Biochemist: The target is the surface-adhesin protein E-like domain-containing protein from Trinickia dinghuensis: MCASREAVRILQVLRNLLVMMAVITSTSRAYGADWLLAYKDRDGQTDYDRATMVRTGSIVKVWTRTDFMPPKRVAGFRELIGRMVTREIVDCSSRTPATGQETLFDGHLQAVFTWDGDPVFREVSPDSNGAALVMLMCD

The starting design is a 79-residue minibinder: QKKKEIELEFDDVDITITVTLIDDNSVDLDVKTDDKGTKFNIFALESFDNTKFIIRIQNKDTGDKEQFEIPKDELVEEQ

Predicted starting complex, target first:
């Protein structure tokens, strides 16, 4: 009789702790970037950040991250480049992408250079990485 | 293997960029300027559709920027 009351209390405490752990786990995934695969090629992998994607009319802005595996030589830099983080801007009415800000990182993820020139929208070939990004953002 | 020479004036400096294709996806840049005191970042990235190289120039002192394209087919000899 008394042992069953304590067993019920222990079970309730364990159930409440499991619920609290599940809530904590769920909320921890709501912070920070949400990188989803955009495409892969021989040089590496490019992801986009769904958490910071912004749509205003036909314009979609999103951060992409390209990891070179292994780090890659890029003309104009002494360092091998291991990652690029790029602000991509897609005009879905014309289906053209443009690059805004782009930061290049070396193989140790140290920032090497940031480009922040004006975006230029350009058509992209079918079956290209740019066409894949346009499909992801606009379709 | 074809080289493309580009001459431009940027921030009152004459710049000559010689672009040489190394392989399908990479180039070498040889840069000459008429003003040794002005510092530029000059680099090349492949375009998003892999049909062009995008050449980007930044004046390190002013932050002024310029970019332009070179189609890959202008860097190969025709058969």
């Amino acid at each position: 009789m008394c042992a069953s009351r304590e067993a019920v209390r222990i079970l309730q405490v364990l159930r409440n702790l499991l619920v609290m752990m599940a809530v904590i786990t769920s909320t921890s995934r709501a912070y920070g970037a949400d990188w989803l695969l955009a495409y892969k090629d021989r040089d590496g992998q490019t992801d986009y950040d769904r958490a910071t994607m912004v749509r205003t009319g036909s314009i979609v802005k999103v951060w992409t991250r390209t990891d070179f595996m292994p780090p890659k030589r890029v003309a104009g830099f002494r360092e091998l480049i291991g990652r690029m983080v790029t602000r991509e801007i897609v005009d879905c009415s014309s289906r053209t992408p443009a690059t805004g800000q782009e930061t290049l990182f070396d193989g140790h993820l140290q920032a090497v250079f940031t480009w922040d020139g004006d975006p230029v929208f350009r058509e992209v070939s079918p079956d290209s990485n740019g066409a894949a990004l346009v499909m992801l953002m606009c379709d | 293997q074809k080289k493309k020479e580009i001459e431009l004036e940027f921030d009152d400096v004459d710049i000559t960029i010689t672009v040489t294709l190394i392989d399908d996806n990479s180039v070498d840049l040889d840069v000459k300027t008429d003003d040794k005191g002005t510092k530029f970042n000059i680099f090349a990235l492949e375009s998003f559709d892999n049909t062009k190289f995008i050449i980007r120039i930044q004046n390190k002192d002013t932050g002024d920027k310029e970019q332009f394209e070179i189609p890959k087919d202008e860097l190969v000899e025709e058969q």

Where do they meet?

Structural biologist: The binder's strands lie against the target's Arg73 to Phe77 loop and its strand residues Phe113 and Trp115. A binder loop carrying Phe48 and Asp49 reaches the target's Glu88, Pro97 and Ser125. All the structures and binding effects here are model predictions, not laboratory measurements.

Biochemist: Is F43S+D49N an improvement over the starting design?

Structural biologist: No, it's predicted to be a large step backward, with no reliable docking. Binder Phe43 had rested on the target's Phe77, Phe113 and Trp115, and binder Asp49 had hydrogen-bonded to target Ser125. Losing the ring, the charge or both could be responsible.

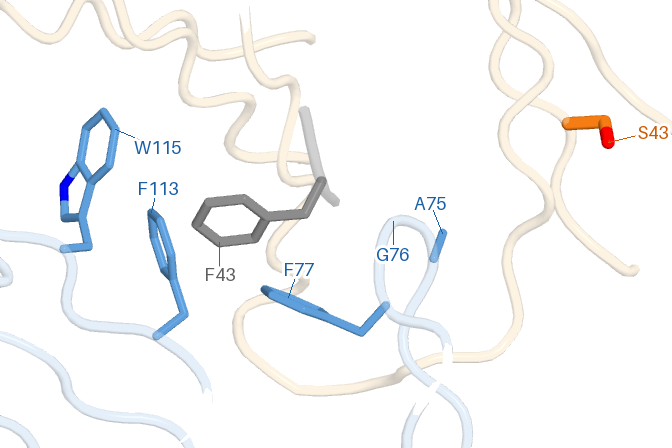
F43S laid onto the earlier pose near Phe77, Phe113 and Trp115, with the old side chain gray, the new one orange and target residues blue. Only one of the repeated predictions is pictured each time, with dashes for its possible hydrogen bonds; the text counts only contacts that most of the models share.

Biochemist: Is T33V+F43Y a stronger binder?

Structural biologist: No, it's predicted to bind about as well. Binder position 33 stays off the interface, and Tyr43 meets the same three target aromatics, so the patch seems to tolerate a hydroxyl.

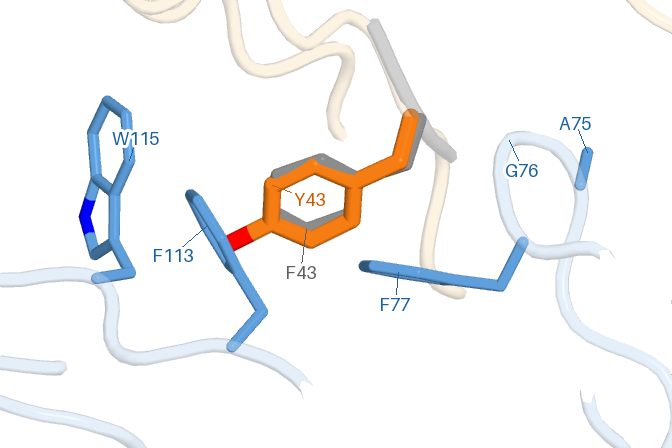
F43Y beside the target's Phe77, Phe113 and Trp115.

Biochemist: Is F48Y+D49T expected to enhance or reduce affinity?

Structural biologist: Expected to reduce it sharply. Binder Tyr48 gains hydrogen bonds to target Glu88 and Thr99, but Thr49 loses those to Ser125, and the binder's Lys65 salt bridge to target Asp116 goes too. This step can't separate the two mutations.

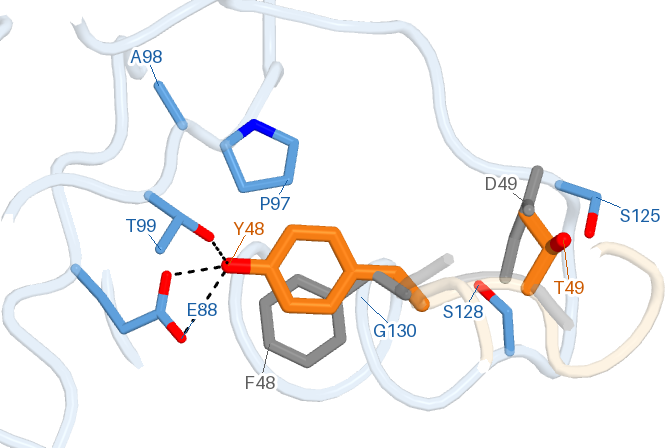
F48Y+D49T with target Glu88, Pro97, Thr99 and Ser125.

Biochemist: Does D28F+R56T hurt or help binding?

Structural biologist: It hurts badly in the prediction. Two salt bridges disappear, binder Asp28 to target Arg73 and binder Arg56 to target Glu102. Thr56 still touches target Trp115, but Phe28 finds no lasting partner.

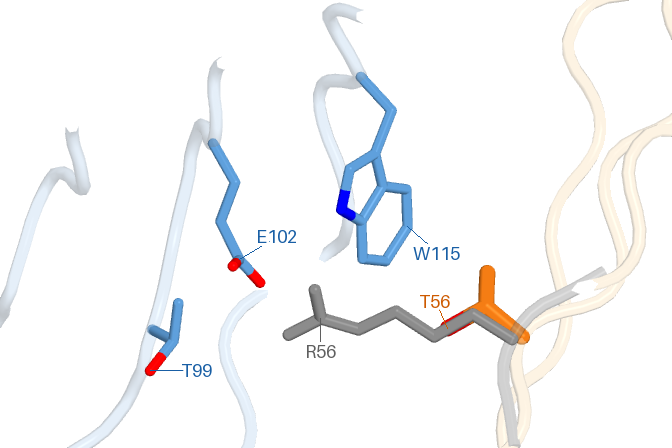
R56T near target Thr99, Glu102 and Trp115.

Biochemist: With I22Y+V27W, is binding tightened or loosened?

Structural biologist: Greatly loosened, by the look of the model, which finds no dependable pose. Binder Ile22 was off the interface and Val27 only grazed target Ala75, so lost contacts don't explain it. The bulky rings might disturb the binder's fold.

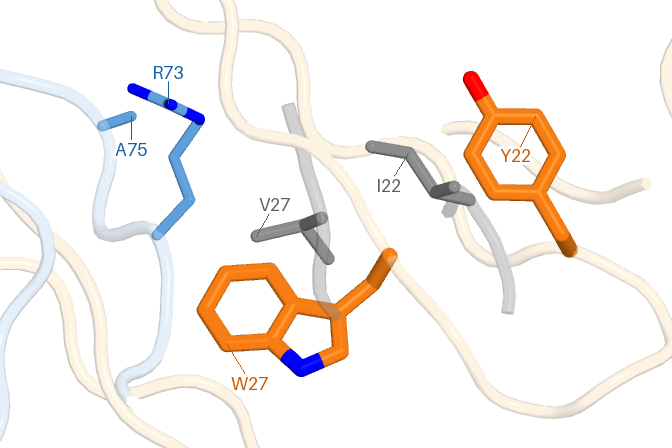
V27W and I22Y with target Arg73 and Ala75.

Biochemist: Does D49F+E66R improve on the incumbent?

Structural biologist: No, it's a large predicted setback. Binder Phe49 lies against target Pro97, Arg122 and Val124 but cannot hydrogen-bond to Ser125, and neighboring Phe48 loses Pro97. Binder position 66 just brushes target Trp115 either way. The new packing apparently doesn't compensate.

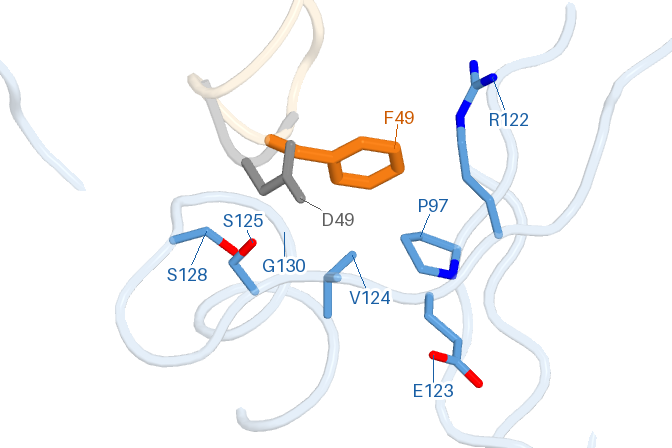
D49F among target Pro97, Arg122, Val124 and Ser125.

Biochemist: Is G37K+F48Y a stronger binder?

Structural biologist: Yes, it's predicted to be stronger, and becomes the incumbent. Binder Tyr48 keeps the ring against target Glu88, Pro97 and Gly130 while adding hydrogen bonds to Glu88, Thr99 and the Ala98 backbone. A hydroxyl plausibly suits this partly polar pocket, though Lys37, which has no steady target contact, could contribute indirectly. Asp49 is intact this time, which casts suspicion on the earlier D49T.

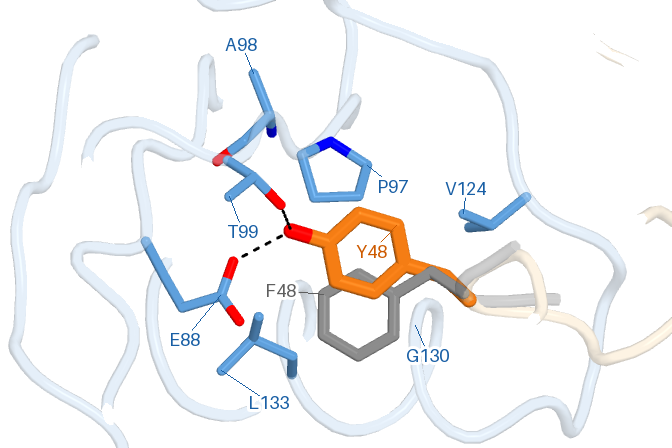
F48Y with target Glu88, Pro97, Ala98 and Thr99.

Biochemist: Should I22M+E46N enhance or reduce affinity?

Structural biologist: It's expected to do neither. Binder Met22 stays clear of the target. Asn46 gives up a salt bridge to target Lys72 but also removes a negative charge near target Asp43, and those effects may cancel.

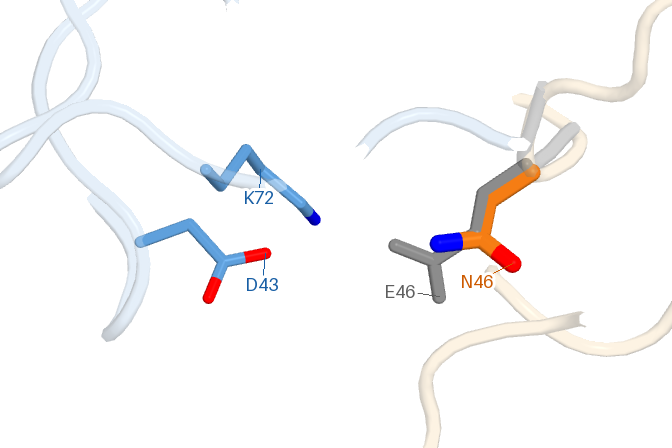
E46N near target Asp43 and Lys72.

Biochemist: Does V27Y+I42A hurt or help?

Structural biologist: Neither, as modelled. Binder Tyr27 loses the incumbent's backbone hydrogen bond to target Arg73, and Ala42, like the isoleucine, only skims target Ala75 and Gly76. Both positions look peripheral, and a ring at 27 can evidently be accommodated.

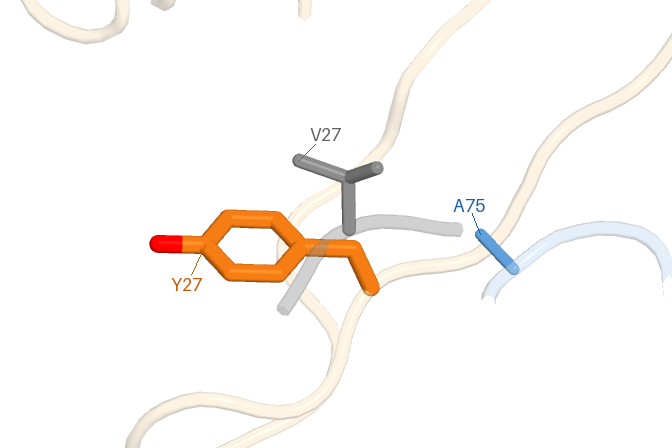
V27Y beside target Ala75.

Biochemist: Does L29F+R56N tighten or loosen binding?

Structural biologist: It loosens it considerably in the model. Binder Phe29 extends its contact from target Ala75 to Gly76, but Asn56, though still on Trp115, loses the Glu102 salt bridge. The binder's Lys65 bridge to target Asp116 also breaks, echoing the R56T variant.

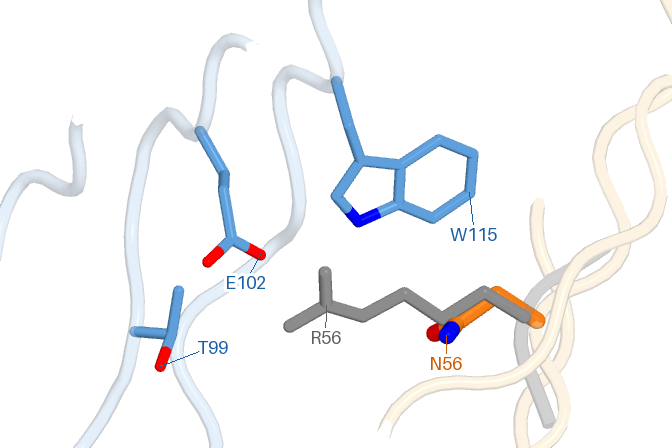
R56N near target Thr99, Glu102 and Trp115.

Biochemist: Is D28R+E69Q an improvement?

Structural biologist: No, it's predicted to be on par. The binder loses its salt bridges to target Arg73 and Arg122, although Gln69 still lies against Arg122. Neither bridge seems essential, which points toward position 56 in the earlier D28F+R56T result.

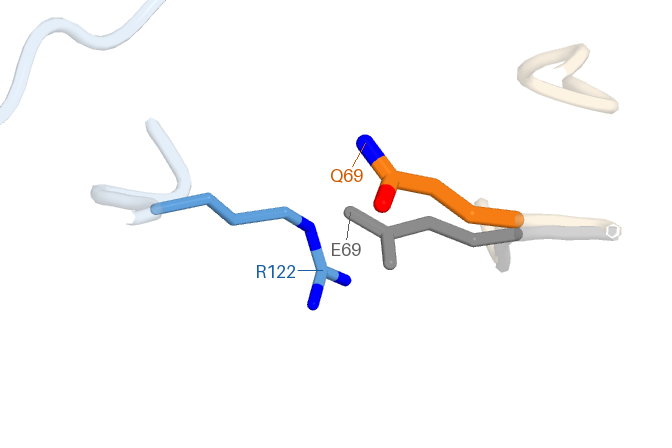
E69Q beside target Arg122.

Biochemist: Does F43I+Q58F bind more strongly?

Structural biologist: No, it's predicted to be much weaker. Binder Ile43 keeps target Phe77 and Phe113 but loses Trp115, while Phe58 touches Phe113 as glutamine did. A branched side chain may fit this aromatic patch poorly, or the ring at 58 may crowd it.

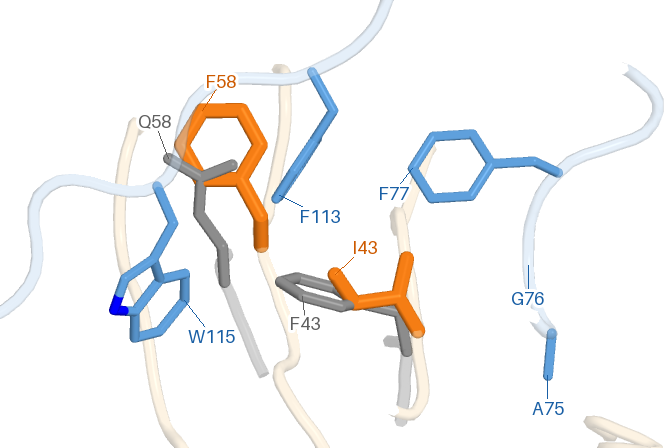
F43I+Q58F with target Phe77, Phe113 and Trp115.

Biochemist: Is N41V+F43Y expected to enhance or reduce affinity?

Structural biologist: Expected to enhance it, so this is the new incumbent, retaining G37K+F48Y. Binder Asn41 touched only target Phe113, whereas Val41 also reaches Phe77. Tyr43 contacts both but no longer Trp115, so that contact looks dispensable. Since F43Y made no difference alongside T33V, I suspect the valine, a hydrophobic strand-former facing two rings, though it isn't tested alone.

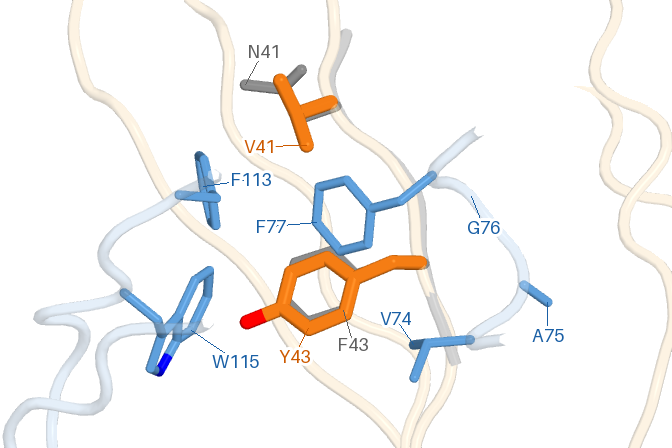
N41V+F43Y with target Phe77, Phe113 and Trp115.

Biochemist: Does E46G+R56E hurt or help?

Structural biologist: The prediction is that it hurts severely, leaving no trustworthy pose. Binder Glu56 would put an acid where arginine paired with target Glu102, probably causing repulsion. Gly46 removes the bridge to target Lys72, a loss tolerated with asparagine, but may also weaken the strand.

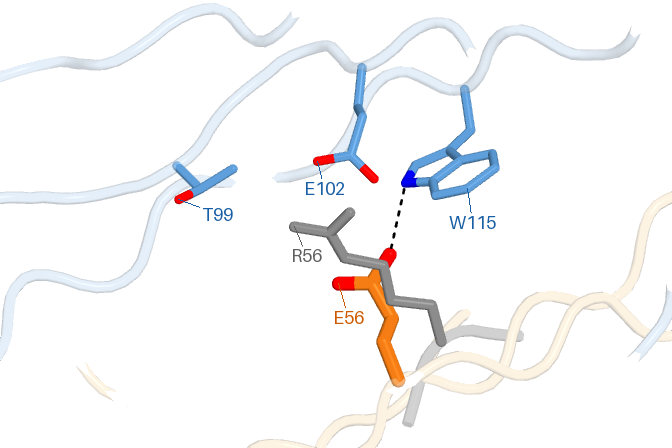
R56E near target Thr99, Glu102 and Trp115.

Biochemist: With D28E+E66M, is binding tightened or loosened?

Structural biologist: Much loosened, it seems, as the model cannot place the binder reliably. The old contacts don't explain this: binder Asp28's bridge to target Arg73 appeared expendable, and Glu66 hardly touched Trp115. Both variants replacing Glu66 fare poorly, but each carries another mutation.

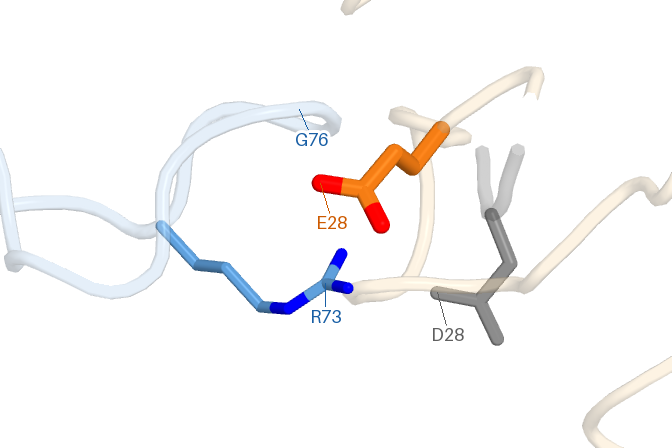
D28E laid onto the earlier pose near target Arg73 and Gly76.

Biochemist: Does A44V+Y48W improve on the incumbent?

Structural biologist: No, it's computed to be level. Binder Val44 keeps the backbone hydrogen bond to target Ala75 and adds packing there. Trp48 swaps hydrogen bonds to target Glu88 and Thr99 for broader contact, including Ala98, Val124 and Asn129, while binder Leu45 loses target Val74 and Met84. Gains and losses may balance.

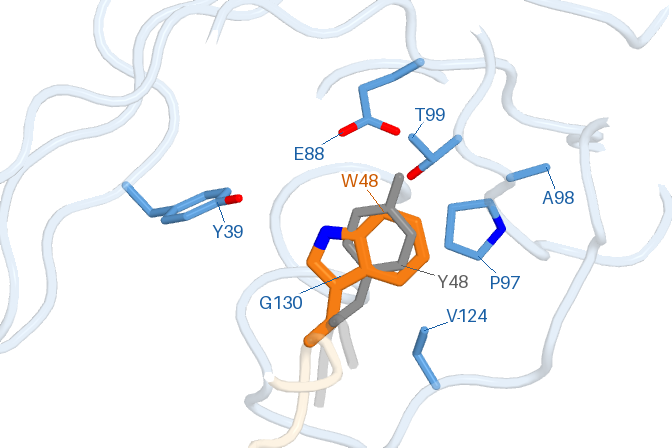
Y48W among target Glu88, Pro97, Thr99 and Val124.

Biochemist: Is E5K+T18I a stronger binder?

Structural biologist: No, predicted binding is about the same. These positions, in the binder's first two strands, make no steady target contact before or after.

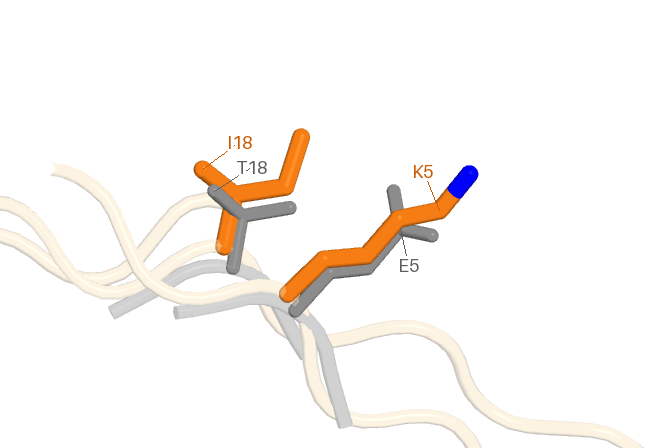
E5K+T18I, with no target residue close enough to draw.

Biochemist: Which design comes out best?

Structural biologist: The one carrying G37K+N41V+F43Y+F48Y, with a confidently modelled interface and far better predicted binding than the start: QKKKEIELEFDDVDITITVTLIDDNSVDLDVKTDDKKTKFVIYALESYDNTKFIIRIQNKDTGDKEQFEIPKDELVEEQ

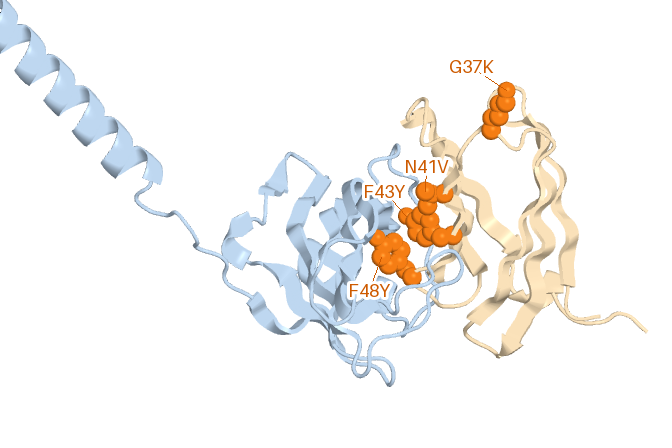
The final complex, with the target pale blue, the binder pale orange and side chains that differ from the start as orange spheres.

Biochemist: So what does this target want from a binder?

Structural biologist: The predictions favor hydrophobic cover for the target's Phe77 and Phe113, from valine at binder position 41 and phenylalanine or tyrosine at 43. They favor tyrosine at 48, hydrogen-bonded to target Glu88 and Thr99, with tryptophan a possible substitute. Binder Asp49 is best kept for target Ser125, and Arg56 for Glu102 and Trp115. Binder position 44 supplies a backbone hydrogen bond to target Ala75, while the salt bridges from 28, 46 and 69 look negotiable.

They disfavor losing the ring at 43 or replacing Asp49 or Arg56, and suggest caution with Glu66. Because the mutations come in pairs, each of these preferences remains an inference.